# Mutating a minibinder against a bacterial FkbM domain protein

The target was a bacterial methyltransferase FkbM domain-containing protein.

Target sequence: MNDSIGSAYIPKLLGIYEKELAPSIERACQLDWQQLIDVGAGEGYYVVGMALRNPTKPIVAFEMDAEGRELLATMAALNGVDHQIEICGKCDVEDLQQVLTGDRTTLLICDVEGYERVLLDPVKIPALAHAFILVELHDFASPGLSDDIYQRFQATHQIQPIQQTPRSSEEFPFTADYPRPLPEVMIEWTVAEWRSPQMSWFWMEPYSHHQSHA

Starting binder sequence: SYSEEEKKEFQEGLLKLIENHIAEVKDFISKVRNDGGIPEHDKQLMIVSHKMQARKLKREVNHLEFLDGEVMEKIEERMEELEGLSKELSKL

Predicted structure:
């Protein structure tokens, strides 16, 4: 059993921070995609978690920040999944085209702070019409982003919008793996009343996988 | 959109999250320095986890559009402190 500090892997510790995605992540783990591409992988929250859940599926992670890539590599090694993950730098349209080339069914996770408008272009990258896509929407930083993405993909995908919901202290699973009392009153006050700008996502399932032999 | 009171509450809440994380990192550093019995694998997981959390907090600060000079200055001061702690974590 490894539920000590080892199981305190940060996505588990802060799972409720993005718990609205849990149904979509569970759905994604039941689907027949053959590779994961994570653009804007950060420190590897989804990449390492998905590698653990899908031990035979190759993963390509793009993260332009060198410190982020170093933390991702370290966390992947600490969890024994580094053999499964190719870590790359910046992902431009040509890079995304290249990794989507071929017959592999793809799950694409995309969180690039508004650059989604450039990358998620199925006219330039036709393979996107057949990919499962989880995209974080940054309308605050890039006005009209969600409308553009919806218009581009509505004909090829069933699109499920996902909105961030308020949190309570009971949903904050901040458990210290070292003996430090959780400051319950501070956590409860902060979680219940603090709200960042609204974040939202689209979970997009391609119709081609519902209608084909795949 | 949010009222001015709601915006300030966002800033104060984020500040408290940052201060809580600083306290946790300080406690962890103290434990590592005073207790040689922490397994190396667990120590490294906590080091990386604390650094990942610090980077998530910095992204939340960078996304914050609601600025109050007084609260925001304190947030920036605490983030600088947390960056220093990340350097201390690298030395463990």
């Amino acid at each position: 059993m490894n539920d000590s500090i080892g199981s305190a892997y940060i996505p588990k510790l802060l799972g409720i921070y993005e718990k609205e995605l849990a149904p979509s992540i569970e759905r994604a783990c039941q689907l027949d995609w053959q590779q994961l591409i994570d653009v804007g992988a950060g420190e590897g929250y989804y990449v390492v978690g998905m590698a653990l859940r899908n031990p035979t599926k190759p993963i390509v992670a793009f993260e332009m920040d060198a410190e982020g890539r170093e933390l991702l590599a370290t966390m992947a090694a600490l969890n024994g999944v580094d053999h499964q993950i190719e870590i790359c730098g910046k992902c431009d349209v040509e890079d995304l085209q290249q990794v989507l080339t071929g017959d592999r069914t793809t799950l694409l996770i995309c969180d690039v702070e508004g650059y989604e408008r450039v990358l998620l272009d199925p006219v330039k990258i036709p393979a996107l019409a057949h990919a499962f896509i989880l995209v974080e929407l940054h309308d605050f930083a890039s006005p009209g982003l969600s409308d553009d993405i919806y218009q581009r993909f509505q004909a090829t995908h069933q699109i499920q919008p996902i909105q961030q919901t308020p949190r309570s202290s009971e949903e904050f699973p901040f458990t210290a793996d070292y003996p430090r009392p959780l400051p319950e009153v501070m956590i409860e006050w902060t979680v219940a009343e603090w709200r960042s700008p609204q974040m939202s996502w689209f979970w997009m399932e391609p119709y081609s996988h519902h209608q084909s032999h795949a | 959109s949010y009222s001015e009171e709601e915006k300030k509450e966002f800033q104060e809440g984020l500040l408290k999250l940052i201060e809580n994380h600083i306290a946790e990192v300080k406690d962890f550093i103290s434990k590592v320095r005073n207790d040689g019995g922490i397994p190396e694998h667990d120590k490294q997981l906590m080091i990386v986890s604390h650094k990942m959390q610090a980077r998530k907090l910095k992204r939340e600060v960078n996304h914050l559009e609601f600025l109050d000079g007084e609260v925001m200055e304190k947030i920036e001061e605490r983030m600088e402190e947390l960056e220093g702690l990340s350097k201390e974590l690298s030395k463990l």

All structures and effects on binding described here were computed, and none has been tested experimentally.

## Step 1: E24R

In the model, the E24R variant seemed to bind about as strongly as the starting design. E24, on the binder's first helix, had rested against target Y178. With the pose shifted, the arginine lay against target V185 and formed a salt bridge with target E188, while binder D42 gained a hydrogen bond to target S4. The charge reversal apparently traded one set of contacts for another of similar worth, and the starting design remained the parent.

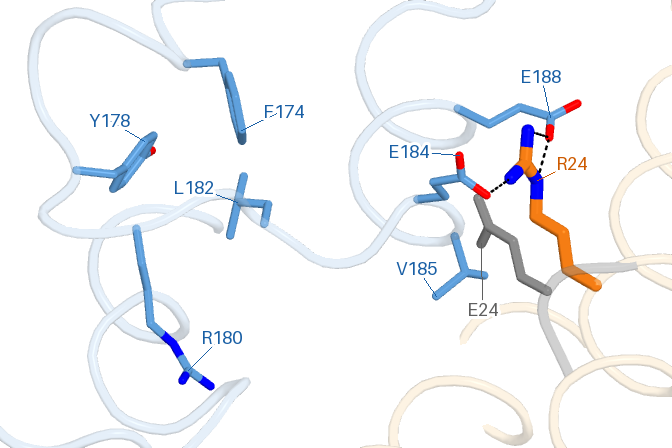
E24R near target Y178, V185 and E188, with the old side chain in gray, the new one in orange and target residues in blue. Each close-up shows one of several predicted models, with close polar atoms joined by dashes; the discussion ignores those that don't recur across predictions.

## Step 2: V48T

The computed consequence of V48T for complex formation was a gain. On the binder's second helix, valine and threonine both sat against target T74 and M75, but the pose shifted and binder M52 picked up target L71. Threonine keeps valine's branched shape while replacing a methyl with a hydroxyl. No new hydrogen bond appeared, so the local contacts did not explain the gain, although the adjusted seating of the helix may have. The V48T variant became the parent.

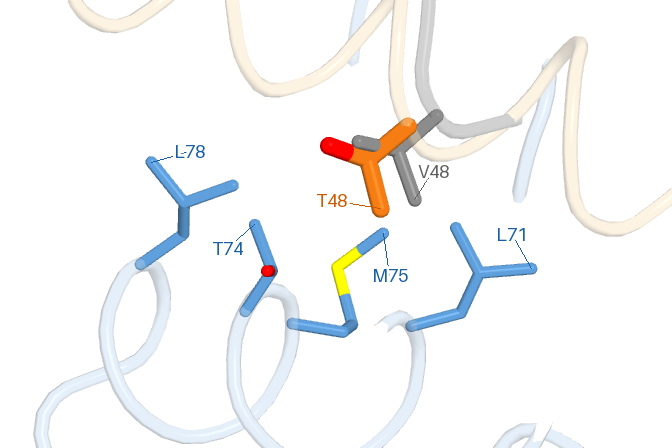
V48T beside target L71, T74, M75 and L78.

## Step 3: N20S/Q53F/H63L

Predicted affinity for the N20S/Q53F/H63L variant fell sharply. Binder position 20, on the first helix, had no stable partner before or after, and position 53, on the second, only grazed target Y45 in either form. The clearest change was further along the second helix, where H63 had hydrogen-bonded to target E113 and leucine made no lasting contact.

Leucine offers a carboxylate no donor, which could account for some of the loss, but the pose also moved and the three mutations could not be separated. The parent was kept.

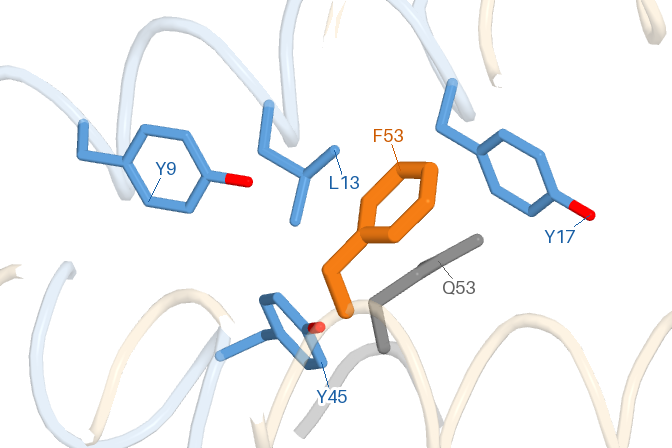
Q53F with target Y9, L13, Y17 and Y45.

## Step 4: N20S

On its own, N20S appeared to leave modeled binding about where the parent had it. The pose shifted, and the serine just brushed target E188, where the asparagine had made no consistent contact. This suggested that the previous loss had come from Q53F, H63L or the combination. N20S was not carried forward.

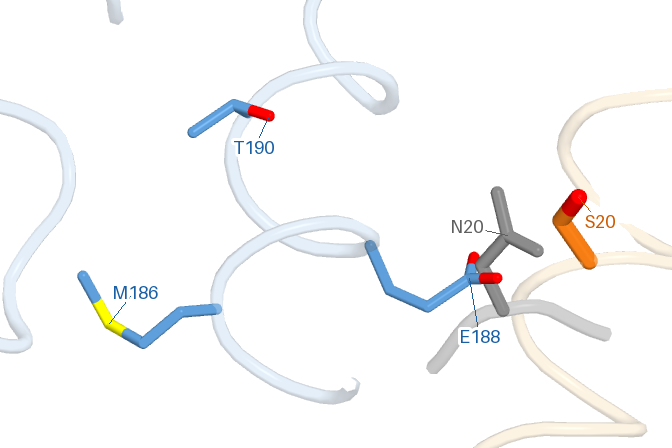
N20S near target M186, E188 and T190.

## Step 5: K51R/K58R/V61A

For K51R/K58R/V61A, the predicted effect on the complex was a gain. All three positions lay on the binder's second helix, but 58 and 61 had no steady contact with the target in either design. K51 had leaned on target L71. Arginine kept that contact and added salt bridges to target E67 and E70, a natural fit for a long side chain ending in a broad, positively charged group.

As the pose shifted, binder E6 also paired with target R195, and binder L64 and F66 met target P197. K51R was the most plausible contributor, though this step did not isolate it. All three mutations passed into the new parent.

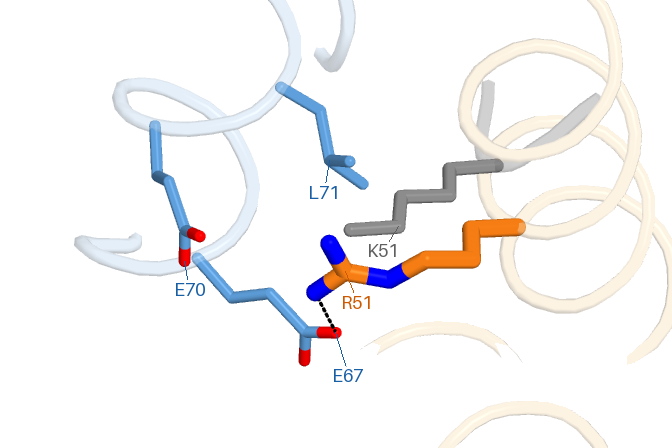
K51R with target E67, E70 and L71.

## Step 6: L17Q/R51K/H63F

Predicted affinity went down with L17Q/R51K/H63F. On the binder's first helix, L17 had touched target W189 and W194, whereas the more polar glutamine reached only W194. Lysine at binder position 51 kept target L71 but gave up the salt bridges. Phenylalanine at binder position 63 lost the hydrogen bond to target E113 and merely skimmed target F140.

Elsewhere, binder S49 gained target Y9 and binder F66 lost target P197. Each mutation removed something plausibly useful, so none could be singled out, and the parent stayed.

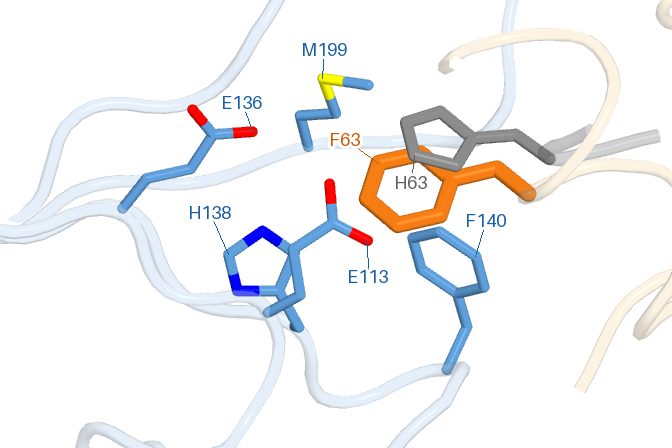
H63F among target E113, E136, H138, F140 and M199.

## Step 7: R51I

The R51I variant seemed, by prediction, to bind far less strongly than the parent. Isoleucine still met target L71 but could not pair with target E67 or E70. The pose shifted, separating binder Y2 from target P197 and binder E6 and F10 from target R195. New contacts, including a salt bridge from binder E24 to target R180, evidently did not compensate. Hydrophobic contact alone therefore looked insufficient at position 51, and the arginine was retained.

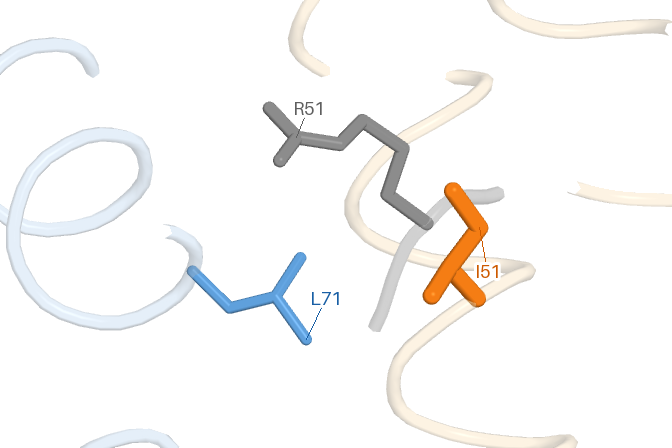
R51I beside target L71, with the old binder laid onto the new pose.

## Step 8: M52T

M52T brought a large loss in computed complex formation. In the middle of the binder's second helix, M52 had contacted target E43, Y45, L71 and M75, with a backbone hydrogen bond to Y45. Threonine, in a shifted pose, kept only target E43. Its short, branched side chain probably could not span the surface that the long, flexible methionine had covered. The mutation was dropped.

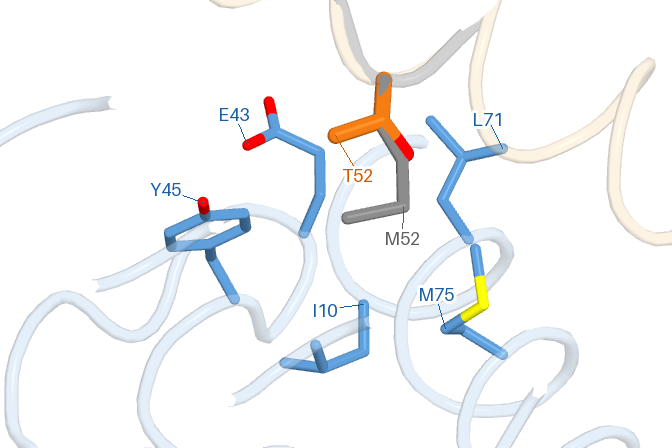
M52T with target I10, E43, Y45, L71 and M75.

## Step 9: R51P

Predicted affinity for the R51P variant dropped steeply. The binder could not be placed reliably on the target, so there were no new contacts to interpret. Proline removes the charge that had paired with target E67 and E70, and its lack of a backbone amide hydrogen would also be expected to disturb the binder's second helix. The parent was unchanged.

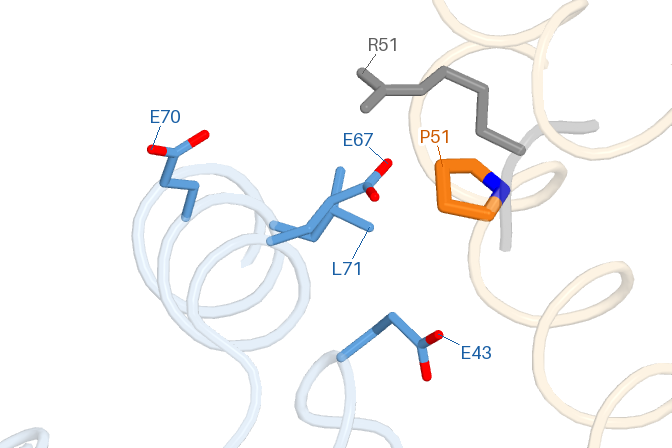
R51P with target E43, E67, E70 and L71.

## Step 10: R51V

In the calculations, R51V appeared to bind much more weakly than the parent. Again no trustworthy pose emerged. Valine is short, uncharged and a relatively poor helix former. Isoleucine, proline and valine all lack arginine's charge and reach, and all suit a helix less well, so either shortcoming could have contributed to their losses. Binder R51 stayed.

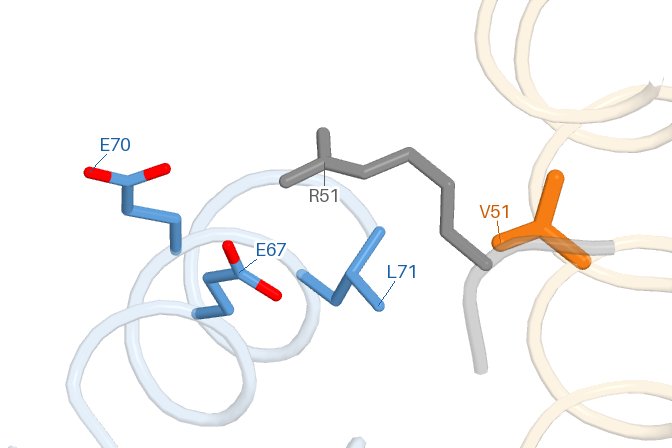
R51V with target E67, E70 and L71.

## Step 11: Q53H/R55F

The modeled result of Q53H/R55F was a gain in complex formation. On the binder's second helix, histidine at 53 lay against target W189, as glutamine had. R55 had formed salt bridges with target E43, D65 and E67. Phenylalanine gave up those charge pairs but stayed against the same residues and extended to target G42, G68 and L71.

Glycines leave the backbone accessible to a flat ring, and that close fit may have outweighed salt bridges that carry a desolvation cost. Binder R59 also gained a salt bridge to target D111, binder Y2 reached target F140, and binder H63 settled against target E113, although binder M52 lost its backbone hydrogen bond. R55F looked the likelier cause but was not tested alone. Both mutations entered the parent.

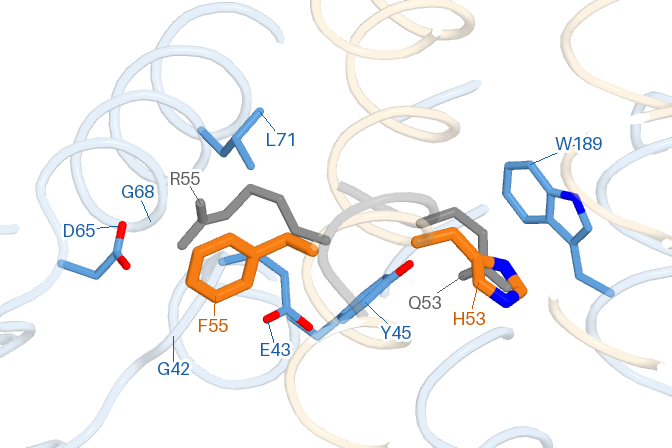
Q53H/R55F with target G42, E43, D65, G68, L71 and W189.

## Step 12: Y2A

Predicted affinity declined for the Y2A variant. Y2, in the binder's N-terminal loop, had rested on target F140 and P197, and alanine held neither. The shifted pose also cost binder E6 its salt bridge to target R195 and moved binder F10 from target R195 and P197 to W189. Despite some new contacts elsewhere, the loss suggested that the ring helped hold this end of the interface in place. The parent kept its tyrosine.

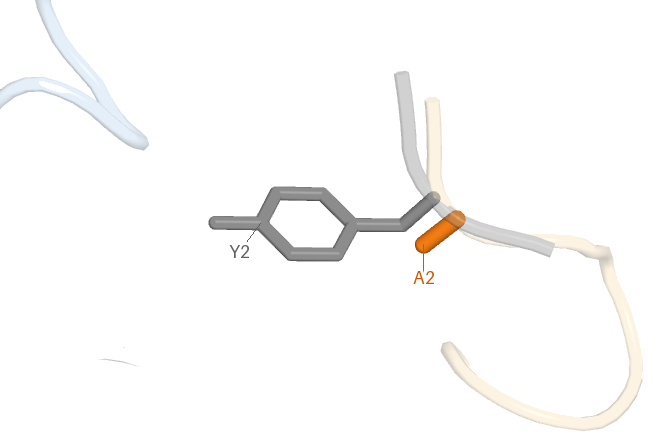
Y2A with the old binder laid onto the new pose and no target residue close enough to be drawn.

## Step 13: Y2F/M52F/F66Y

The Y2F/M52F/F66Y variant was predicted to bind far less strongly than the parent. Phenylalanine at binder position 2 preserved the contacts with target F140 and P197, while tyrosine at binder loop position 66 lost its hold on that same pair. Binder F52 retained target E43 and Y45 but not L71 or M75.

Nearby, binder L45 and T48 came away from target M75 and T74, respectively, and new hydrogen bonds to target W194 and Y17 did not make up the difference. A rigid ring at 52 or an added hydroxyl at 66 may have fitted poorly. None of the three mutations was kept.

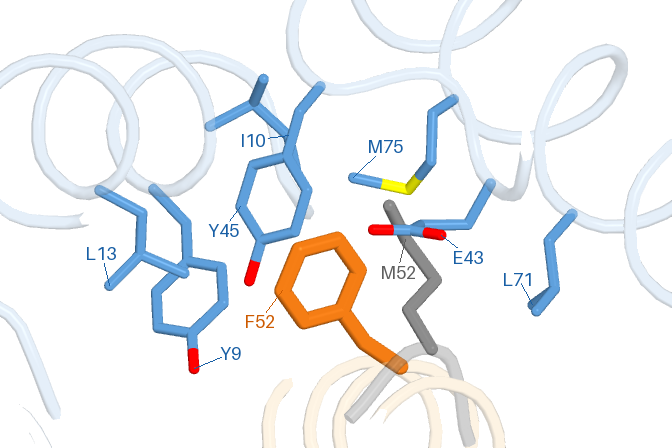
M52F with target Y9, E43, Y45, L71 and M75.

## Step 14: L14I

L14I made no real difference to computed complex formation. On the binder's first helix, leucine had only glanced off target W194, and isoleucine made fuller contact. That extra packing seemed to count for little, and the parent retained L14.

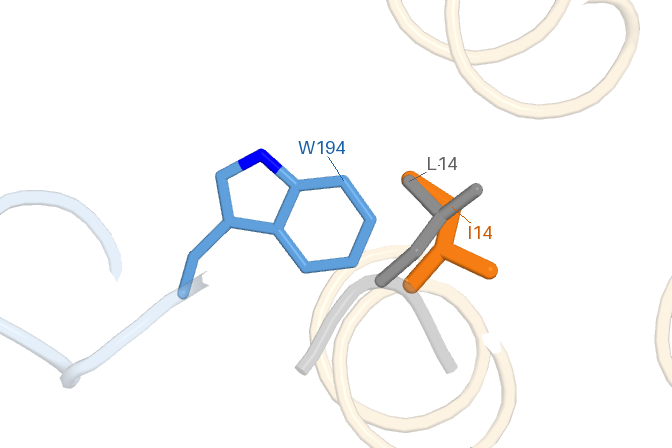
L14I beside target W194.

## Step 15: E9Q/S49W/H53F

Predicted affinity for E9Q/S49W/H53F went down markedly. On the binder's first helix, neutralizing E9 removed a salt bridge to target R195. On the second, F53 lost the contact that histidine had made with target W189. Binder S49 had lightly touched target Y9, M75 and M186, whereas tryptophan lay against target Y9 and L182 in a different pose. The bulky indole may have forced that rearrangement, but its effect was not separated from the others. The variant was set aside.

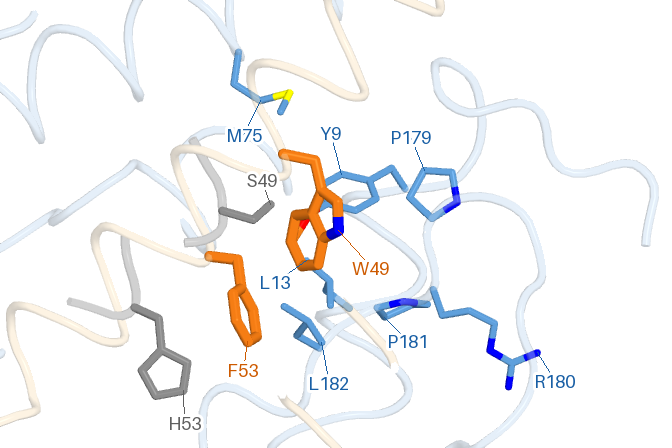
S49W/H53F with target Y9, L13, M75 and P179 through L182.

## The final design and what the target favors

The best design was the parent from step 11, carrying V48T/K51R/Q53H/R55F/K58R/V61A. It was predicted to bind far better than the starting design, with a confidently modeled interface.

Final binder sequence: SYSEEEKKEFQEGLLKLIENHIAEVKDFISKVRNDGGIPEHDKQLMITSHRMHAFKLRREANHLEFLDGEVMEKIEERMEELEGLSKELSKL

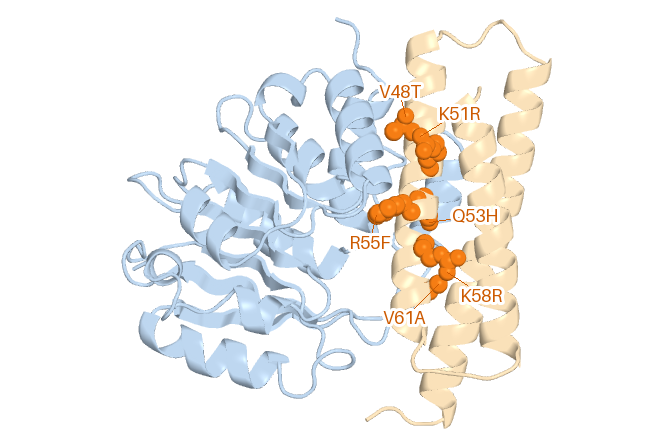
The final complex, with the target in pale blue, the binder in pale orange and side chains that differ from the start as orange spheres.

The predictions favored an interface carried mainly by the binder's second helix. Binder L45, T48 and a long, flexible M52 covered the largely hydrophobic target surface of L71, T74, M75 and L78. Arginine was preferred at binder position 51, reaching target E67 and E70. An aromatic F55, introduced together with H53, suited the patch around target G42 and G68 despite its acidic surroundings. Further along, binder R59 and H63 supplied a positive charge and a hydrogen bond to the acidic site formed by target D111 and E113.

Beyond that helix, the predictions favored rings at binder positions 2, 10 and 66 around target F140 and P197, glutamates at binder 6 and 9 facing target R195, and leucine at binder 17 against target W194. Of these, only position 2 was tested alone.

The clearest things to avoid in the binder were isoleucine, valine or proline at 51, threonine at 52 and alanine at 2. Phenylalanine at 52 or 53, tryptophan at 49, hydrophobic replacements for H63 and tyrosine at 66 also looked unfavorable, though each was seen only alongside other mutations.